Antibody Fv replacements against DsrB, worked through one design at a time

The target is the protein DsrB from Enterobacterales.

Target sequence: MKLHERVTVKTDGGPRRIGTIQAIEEFSEGVMYLVALDEYPTGIWFFNETSHPDGIFVEPLTEPAK
Starting design, heavy then light variable domain: VH: QVQLQESGPGLVKPSETLSLTCTVSGGSIGFGALYWGWIRQPPGKGLEWIGSIYASGSTNYNPSLKSRVTISVDTSKNQFSLKMNSMTAADTAVYYCARELEVDFDGSLTRLSYLFNYWGQGTLVTVSS VL: QSALTQPPSVSGAPGQRVAISCTGSSANIGAGNYVHWYQQLPRTAPKLLIYGNYRRASGVPDRFSGSQSGTSASLVITGLQPEDEADYFCQSQDSSTGELVFGTGTKVTVL

Computed backbone of the complex, before any changes:
Amino acid sequence: MKLHERVTVKTDGGPRRIGTIQAIEEFSEGVMYLVALDEYPTGIWFFNETSHPDGIFVEPLTEPAK
Amino acid sequence: QVQLQESGPGLVKPSETLSLTCTVSGGSIGFGALYWGWIRQPPGKGLEWIGSIYASGSTNYNPSLKSRVTISVDTSKNQFSLKMNSMTAADTAVYYCARELEVDFDGSLTRLSYLFNYWGQGTLVTVSS
Amino acid sequence: QSALTQPPSVSGAPGQRVAISCTGSSANIGAGNYVHWYQQLPRTAPKLLIYGNYRRASGVPDRFSGSQSGTSASLVITGLQPEDEADYFCQSQDSSTGELVFGTGTKVTVL
Repeated sequence: MKLHERVTVKTDGGPRRIGTIQAIEEFSEGVMYLVALDEYPTGIWFFNETSHPDGIFVEPLTEPAK
Repeated sequence: QVQLQESGPGLVKPSETLSLTCTVSGGSIGFGALYWGWIRQPPGKGLEWIGSIYASGSTNYNPSLKSRVTISVDTSKNQFSLKMNSMTAADTAVYYCARELEVDFDGSLTRLSYLFNYWGQGTLVTVSS
Repeated sequence: QSALTQPPSVSGAPGQRVAISCTGSSANIGAGNYVHWYQQLPRTAPKLLIYGNYRRASGVPDRFSGSQSGTSASLVITGLQPEDEADYFCQSQDSSTGELVFGTGTKVTVL
């Protein structure tokens, strides 16, 4: 995933939320993404933990069917 | 890659105002949803959070200090600053600036966490008559 | 002012295990707030060591581990090395005030 990419984020209480990546920082345990959610445009950092499947919060937005 | 450097006087007289500036390099202070913090450490003692500022100018202060603290940001100079009024000997400390991240580790959006991932080297401020 | 309580000092010989407690309350760690740890080498600025209770910052060896249970957190160093001699601080947030709260600090001495 790269800057300005549209993504979905796993959050509590419903469907995955849509947002845009504004920054990426690599840590030893995974990657932290600053995501401006459509309903939270100021942004929040989310962490994808590489060693734990349930620790993946940010994923690419699925491309539309052709 | 992001670097922070404190600057300001090392000596302040009692009752006077401390004024410190943190210069940020390797990144923009106005970029994204980043907070910028001030933390202090009296010699031989622990760390105390003073306050934080968001690039828009919104601030959050330690309740025990808020009556005499002002934090400000100057995005054109890529700097943020601390003013602390009515200094006393108890305020003698090393003062650090730091970059602060607001993180959601579990997707709750309500249990946000704040951590300091880059620190300046610190500057000693002595309050002496 | 609230603080998280840590033992003032712990010590161990090279290769041994040391543990540092960080005791909070229902208003901070017990409210489910995450704990971060900082290492401060002599005469240097603090550096992020552990974040989000157990996650290691970049370059931190796996002999450092963190955990949280109830109102407390713990930092464990296994295989203690001379370069681990430093002060260690935990940090969390107070849910009622929004205050960012550091622990009282622990000096680790390598014998």

The structures and the binding outcomes below are all computed rather than measured, so experiments could tell a different story. Residues are numbered straight along each chain shown; H: and L: mark the binder's heavy and light chains, and residues without a prefix belong to the target.

The first design carried H:G107N + H:L112M, both in CDR-H3, and was a poorer predicted binder than the starting design, which stayed the reference. H:Gly107 had formed a backbone-to-backbone hydrogen bond with the target's Asp12, and H:Leu112 had packed against Ile44. Neither new side chain settled into a reliable position in the model. Asparagine adds a polar side chain where glycine has none, which may have been hard to fit, but this pair cannot say which replacement did the harm.

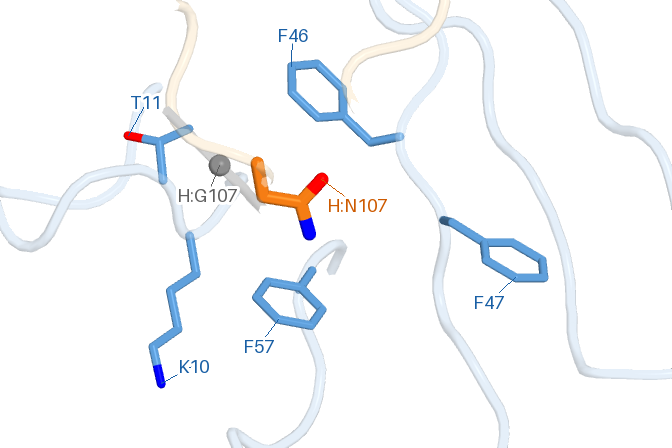
Close-up of H:G107N near the target's Lys10, Thr11, Phe46, Phe47 and Phe57, with the old side chain in gray, the new one in orange and the target's residues in blue. Dashes in these pictures mark polar contacts in a single prediction; the discussion ignores those that don't recur across predictions.

Next came H:E102R, also in CDR-H3, and this design was expected to be a stronger binder, so it became the reference. H:Glu102 had met the target only through a backbone-to-backbone hydrogen bond with Trp45. H:Arg102 kept that bond, and its side chain added hydrogen bonds to Thr42 and to the backbone of Gly43. The likely benefit is a longer polar side chain that reached partners glutamate had not. Two light-chain contacts disappeared: L:Tyr51 with Phe47, and L:Arg56 packing on Glu29.

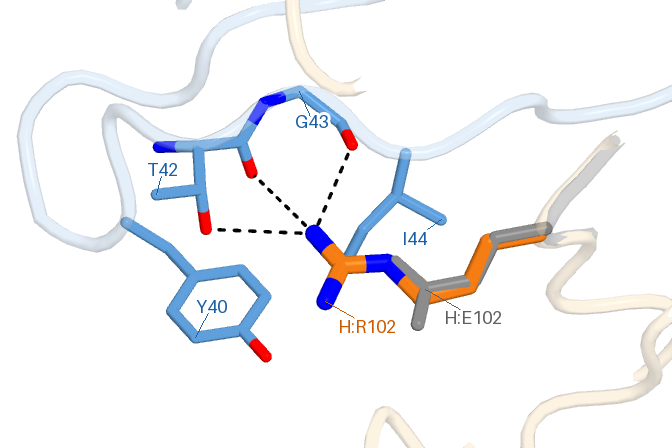
Close-up of H:E102R beside the target's Tyr40, Thr42, Gly43 and Ile44.

L:R55L, in CDR-L2, came out level with the reference in the prediction and was not carried forward. L:Arg55 had packed on Phe47 and formed a salt bridge with Glu49. Leucine has no charge, so the salt bridge went, but L:Leu55 still packed on both residues. L:Tyr51 also regained Phe47, and L:Arg56 regained its packing on Glu29. Nonpolar contact may have made up for the lost charge pairing.

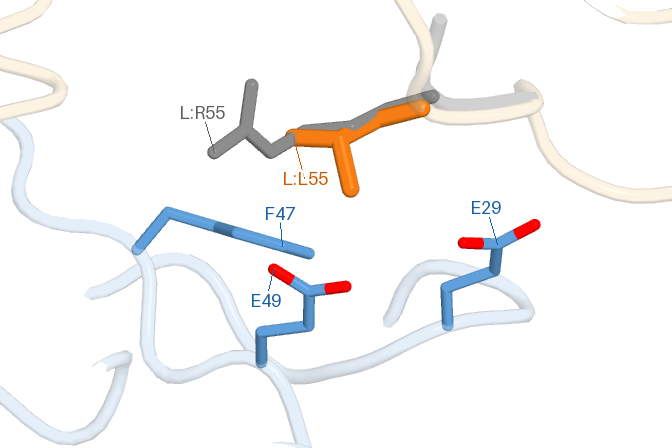
Close-up of L:R55L with the target's Glu29, Phe47 and Glu49.

H:F105W + H:G107R, two CDR-H3 replacements, left the modelled interface worse, and the reference stood. H:Phe105 had made only a faint contact with Phe57, while H:Gly107 held its backbone bond to Asp12. The model could not place either new side chain with confidence. Both are much larger than the residues they replaced, so crowding is a reasonable suspicion, though the two effects cannot be separated.

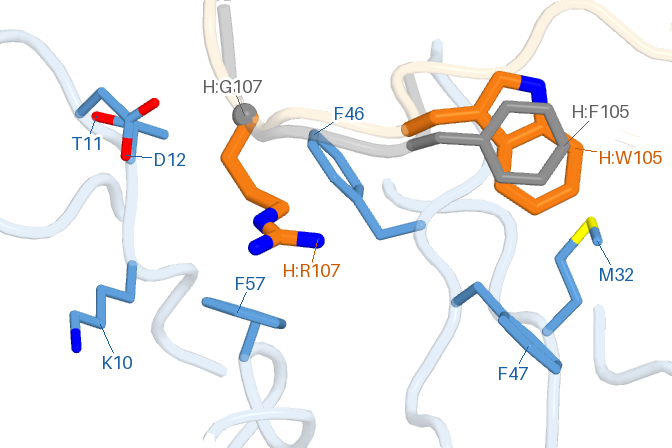
Close-up of H:F105W and H:G107R, showing the target's Lys10, Thr11, Asp12, Met32, Phe46, Phe47 and Phe57.

H:F31I + H:L112K, in CDR-H1 and CDR-H3, fell behind in the prediction and was dropped. In the reference, H:Phe31 lay against Gln22 and H:Leu112 against Ile44. Neither replacement had a dependable position. Lysine brings a positive charge to a spot where leucine had met a nonpolar side chain, a plausible cost, but the loss of the aromatic ring at H:31 could have contributed as well.

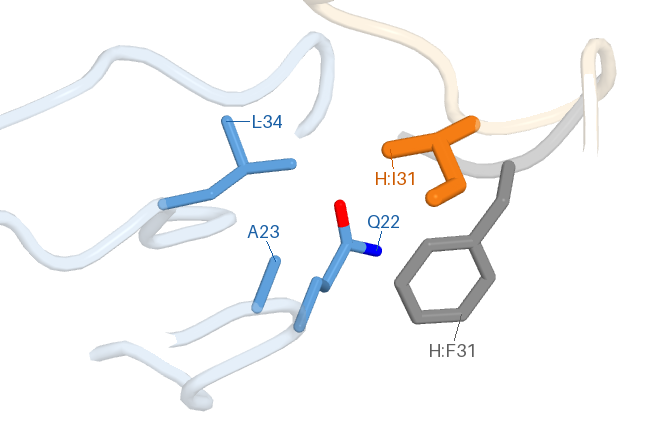
Close-up of H:F31I, laid onto the earlier design's pose, with the target's Gln22, Ala23 and Leu34.

H:L34M, in CDR-H1, made no real difference to predicted binding, and the reference was kept. H:Leu34 had packed on Trp45; H:Met34 packed on the target's Leu34 instead. Nearby, a hydrogen bond to Glu25 passed from H:Asn117 to H:Tyr118, and L:Tyr51 gained contact with Phe47. Leucine and methionine are both nonpolar and similar in bulk, which fits so small an effect.

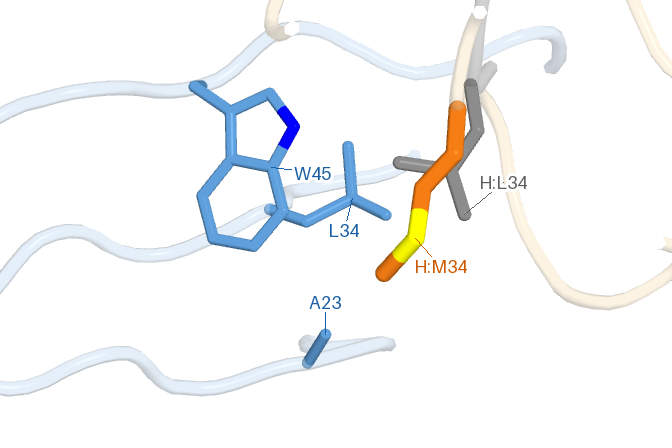
Close-up of H:L34M near the target's Ala23, Leu34 and Trp45.

H:G107N was then tried by itself, and this design was expected to be a much weaker binder. The reference did not change. H:Gly107 had again been bonded, backbone to backbone, with Asp12, and H:Asn107 had no trustworthy placement. With no second replacement to share the blame, the loss belongs to this position. The simplest inference is that the site tolerates an added side chain poorly.

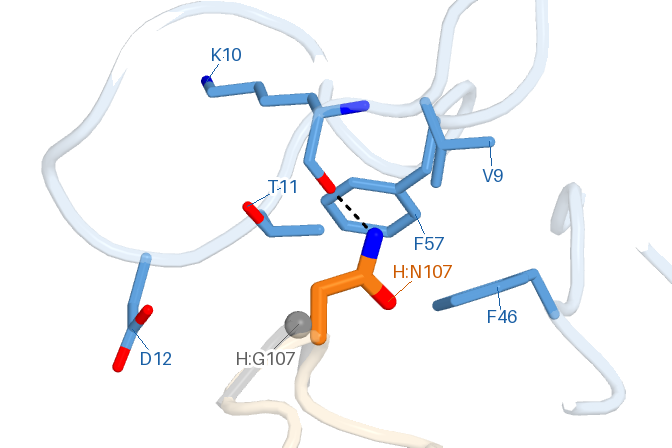
Close-up of H:G107N with the target's Val9, Lys10, Thr11, Asp12, Phe46 and Phe57.

H:L112K + L:R55P joined a CDR-H3 replacement to one in CDR-L2, and it was a poorer predicted binder than the reference, which remained in place. H:Leu112 had packed on Ile44, while L:Arg55 had packed on Phe47 and paired with Glu49. Neither newcomer was modelled reliably. Proline is smaller than arginine and uncharged, so it could not replace the salt bridge; how much of the loss came from H:Lys112 is unknown.

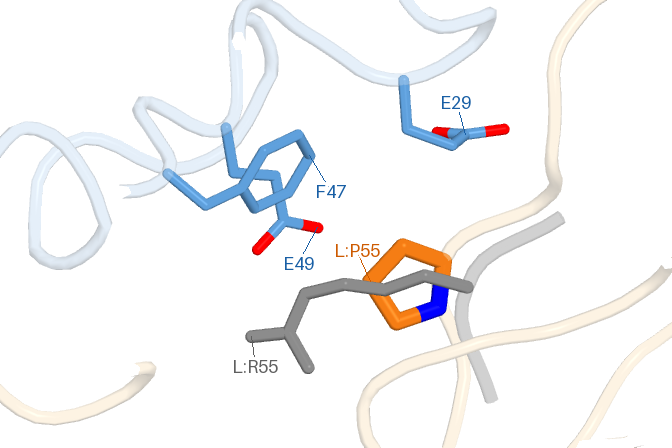
Close-up of L:R55P beside the target's Glu29, Phe47 and Glu49.

L:R55T, a single replacement in CDR-L2, also came out behind in the prediction, and the reference held. The packing on Phe47 and the salt bridge with Glu49 were there to lose, and L:Thr55 had no clear position from which to replace them. Since leucine had held level here without a charge, the trouble with threonine may be its small size and modest nonpolar surface.

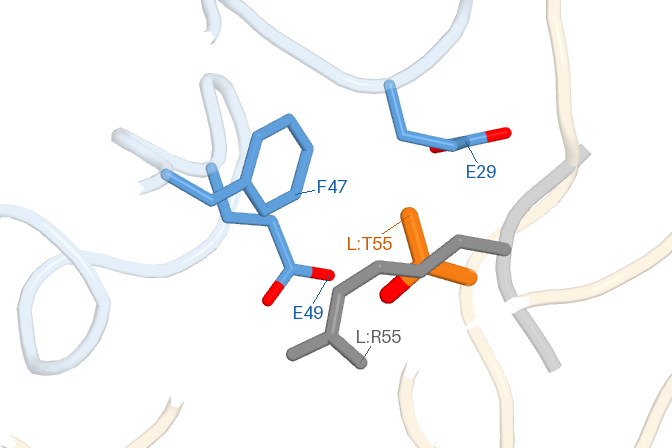
Close-up of L:R55T with the target's Glu29, Phe47 and Glu49.

H:Y54N + H:R99H, in CDR-H2 and CDR-H3, improved the modelled interface and became the new reference. On the direct contacts alone this is surprising. H:Tyr54 had packed on Thr42, whereas H:Asn54 had no lasting contact; H:Arg99 had a salt bridge with Glu25, whereas H:His99 only grazed Glu25 and Trp45. H:Arg102 also lost its side-chain hydrogen bonds to Thr42 and Gly43, and H:Phe31 lost Gln22. On the other side, H:Leu34 gained the target's Leu34, H:Leu101 gained Phe27 and H:Phe105 gained Met32. That added nonpolar packing may have outweighed the losses, but neither replacement can be credited separately.

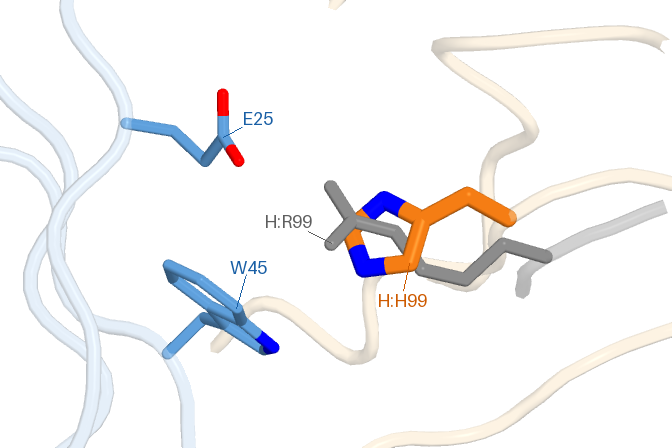
Close-up of H:R99H near the target's Glu25 and Trp45.

H:T110D, in CDR-H3, was predicted to bind about as well as the reference, so it was not adopted. Neither H:Thr110 nor H:Asp110 had a steady contact with the target. A new negative charge with no partner in reach would be expected to change little.

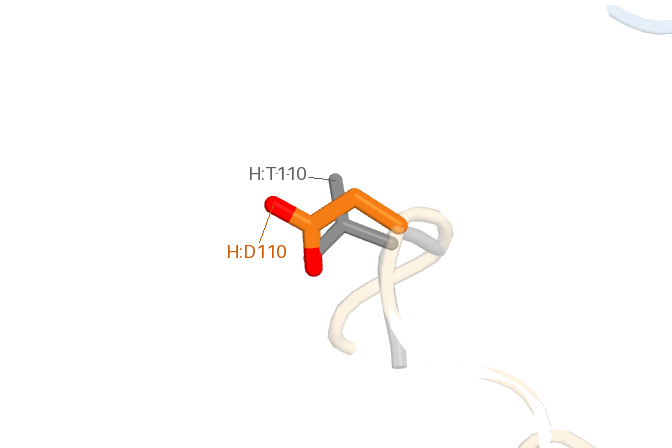
Close-up of H:T110D, where no target residue is close enough to be drawn.

H:L34P + H:D104N, in CDR-H1 and CDR-H3, was expected to be a far weaker binder, and the reference stayed. H:Leu34 had packed on the target's Leu34 and Trp45. H:Asp104 had packed on Phe46 and bonded with Trp45, backbone to backbone. Both replacements lacked a confident position. Proline is smaller than leucine and may have filled the nonpolar contact less well, but the loss of charge at H:104 is an equally open explanation.

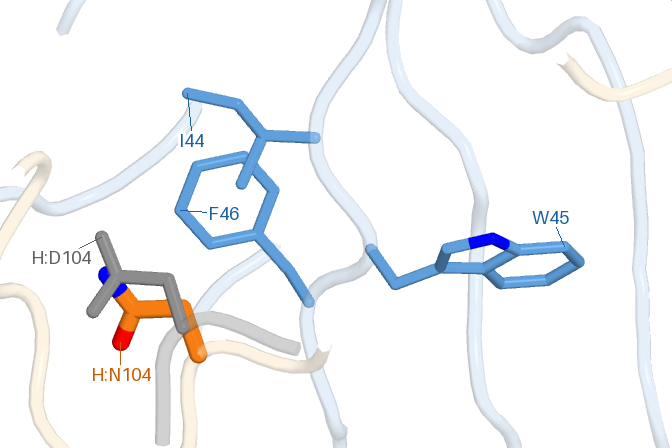
Close-up of H:D104N with the target's Ile44, Trp45 and Phe46.

H:T110D + L:R55L combined two replacements already seen singly, and this time the design was a better predicted binder and became the reference. H:Asp110 still touched nothing steadily. L:Arg55 had packed on Glu29, Phe47 and Glu49 and paired with Glu49; L:Leu55 kept all the packing without the salt bridge, and L:Tyr54 gained packing on Glu49. H:T110D alone had been neutral against this same reference, which points towards L:Leu55 or the combination. L:R55L alone had been neutral only in an earlier background, so the contacts do not settle the matter.

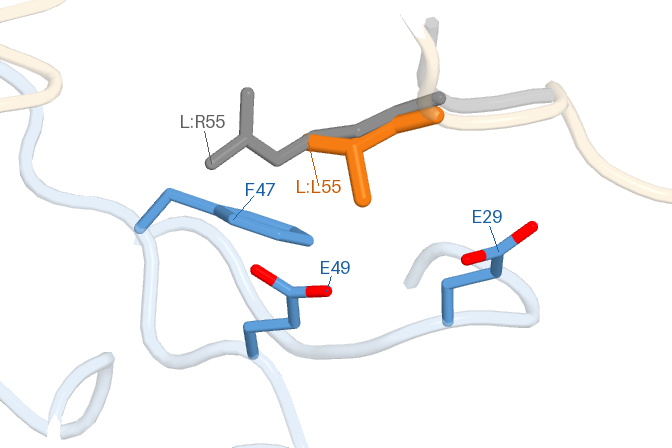
Close-up of L:R55L in the combined design, with the target's Glu29, Phe47 and Glu49.

L:Y51V, in the framework beside CDR-L2, put the design ahead in the prediction, and it was carried forward as the reference. L:Tyr51 had packed on Phe27, Met32 and Phe47; L:Val51 kept only Phe27. In exchange, L:Leu48 also packed on Phe27, and L:Arg56 gained a backbone-to-backbone hydrogen bond with Ser28 and packing on Glu29. The smaller side chain may have let its neighbors settle closer to the target.

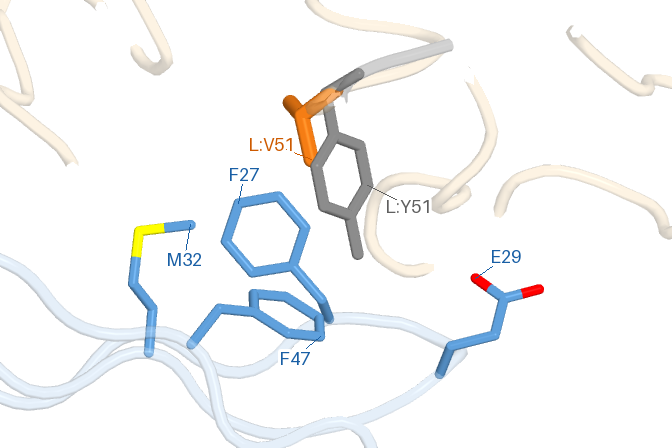
Close-up of L:Y51V beside the target's Phe27, Glu29, Met32 and Phe47.

H:F105I + H:L109F, both in CDR-H3, made the modelled interface deteriorate badly, and the reference was retained. H:Phe105 had packed on Phe47, but H:Ile105 only brushed Phe57. H:Phe109 kept Thr11, Arg17 and Tyr40 and exchanged Phe46 for Leu37 and Ile44. L:Tyr54 lost its packing on Glu49 and L:Arg56 its backbone hydrogen bond to Glu29, while the backbone of L:Gly59 gained one to Ser28. Losing an aromatic ring opposite Phe47 is one plausible cause; the bulkier H:109 is another.

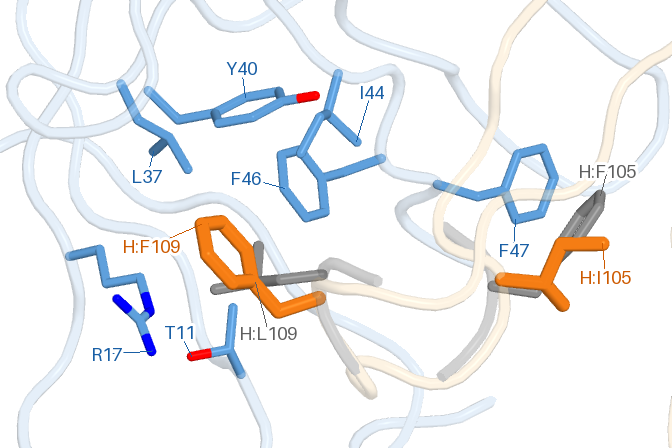
Close-up of H:F105I and H:L109F with the target's Thr11, Arg17, Leu37, Tyr40, Ile44, Phe46 and Phe47.

H:D104Y + L:L55P, in CDR-H3 and CDR-L2, was likewise a much poorer predicted binder, leaving the reference unchanged. H:Tyr104 actually gained contacts, adding Ile44 to Phe46 and a backbone-to-backbone bond with Phe47 to the one with Trp45. But L:Pro55 kept only Phe47, losing Glu29 and Glu49, and the H:Gly107 bond with Asp12 vanished along with H:Leu109's packing on Arg17. Proline's smaller size may explain its shorter list of contacts, though not necessarily the whole decline.

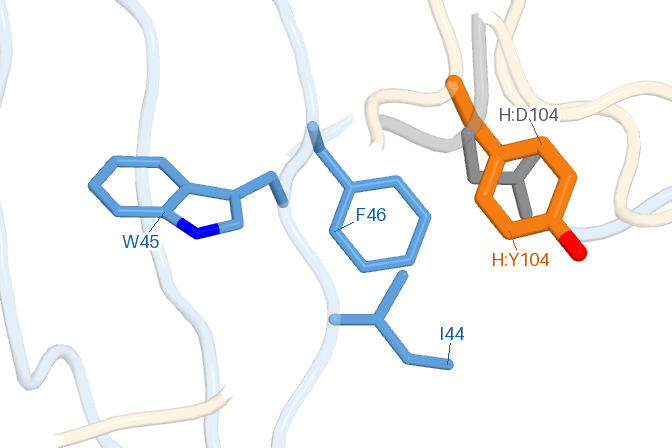
Close-up of H:D104Y near the target's Ile44, Trp45 and Phe46.

H:F105L + H:L109I, again in CDR-H3, was expected to bind far more weakly than the reference, which was kept. H:Leu105 barely reached Phe47 and Phe57, where H:Phe105 had packed firmly on Phe47. H:Ile109 held Thr11, Arg17 and Phe46 but exchanged Tyr40 for Ile44. The backbone of L:Gly59 again gained a hydrogen bond to Ser28. The missing aromatic ring at H:105 is a reasonable suspect, but H:109 changed too.

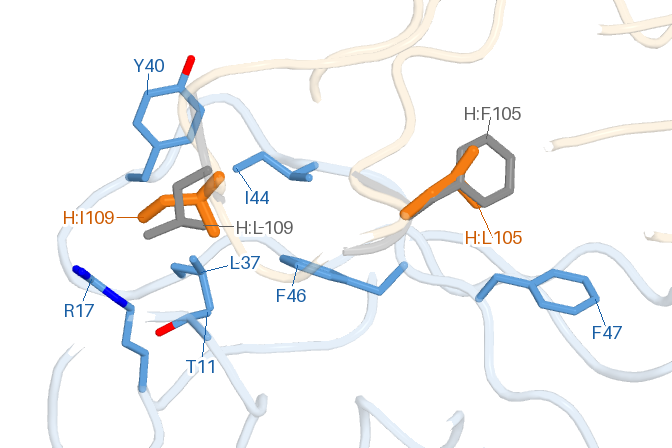
Close-up of H:F105L and H:L109I with the target's Thr11, Arg17, Leu37, Tyr40, Ile44, Phe46 and Phe47.

The overall best was therefore the design that introduced L:Y51V, carrying H:Y54N + H:R99H + H:E102R + H:T110D + L:R55L + L:Y51V. It is predicted to bind far better than the starting design.

Final design, heavy then light variable domain: VH: QVQLQESGPGLVKPSETLSLTCTVSGGSIGFGALYWGWIRQPPGKGLEWIGSINASGSTNYNPSLKSRVTISVDTSKNQFSLKMNSMTAADTAVYYCAHELRVDFDGSLDRLSYLFNYWGQGTLVTVSS VL: QSALTQPPSVSGAPGQRVAISCTGSSANIGAGNYVHWYQQLPRTAPKLLIVGNYLRASGVPDRFSGSQSGTSASLVITGLQPEDEADYFCQSQDSSTGELVFGTGTKVTVL

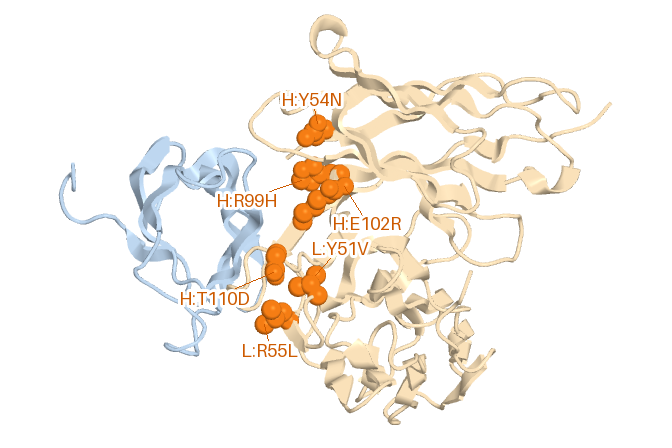
The whole final complex, with the target in pale blue, the binder in pale orange and the side chains that differ from the start as orange spheres.

What does DsrB want from a binder, then? The predictions favor a CDR-H3 that lies along Trp45 and Phe46, with H:102 and H:104 bonded to Trp45 through the backbone. Arginine beat glutamate at H:102, although the extra side-chain bonds first seen there are absent from the final model. Keep glycine at H:107: asparagine was costly alone, and both paired designs with a side chain there also lost ground.

Around that core, the predictions favor nonpolar side chains: leucine at H:101, H:109 and H:112, valine at H:103 and phenylalanine at H:105. The support for H:105, H:109 and H:112 comes only from paired replacements, as does the case for aspartate at H:104. At H:34, leucine and methionine looked interchangeable, while proline appeared only in a design that did much worse.

In the light chain, a small nonpolar residue at L:51 suits Phe27, and leucine at L:55 can serve Phe47 and the flanking Glu29 and Glu49 without a charge. Avoid threonine there, and be wary of proline, which was tested only in pairs. L:Tyr54, hydrogen-bonded to Glu49, and L:Arg56, in a salt bridge with Glu29, were never varied, but their contacts argue for leaving them alone. Finally, a lost salt bridge need not be fatal: the design that gave up H:Arg99's link to Glu25 still came out ahead.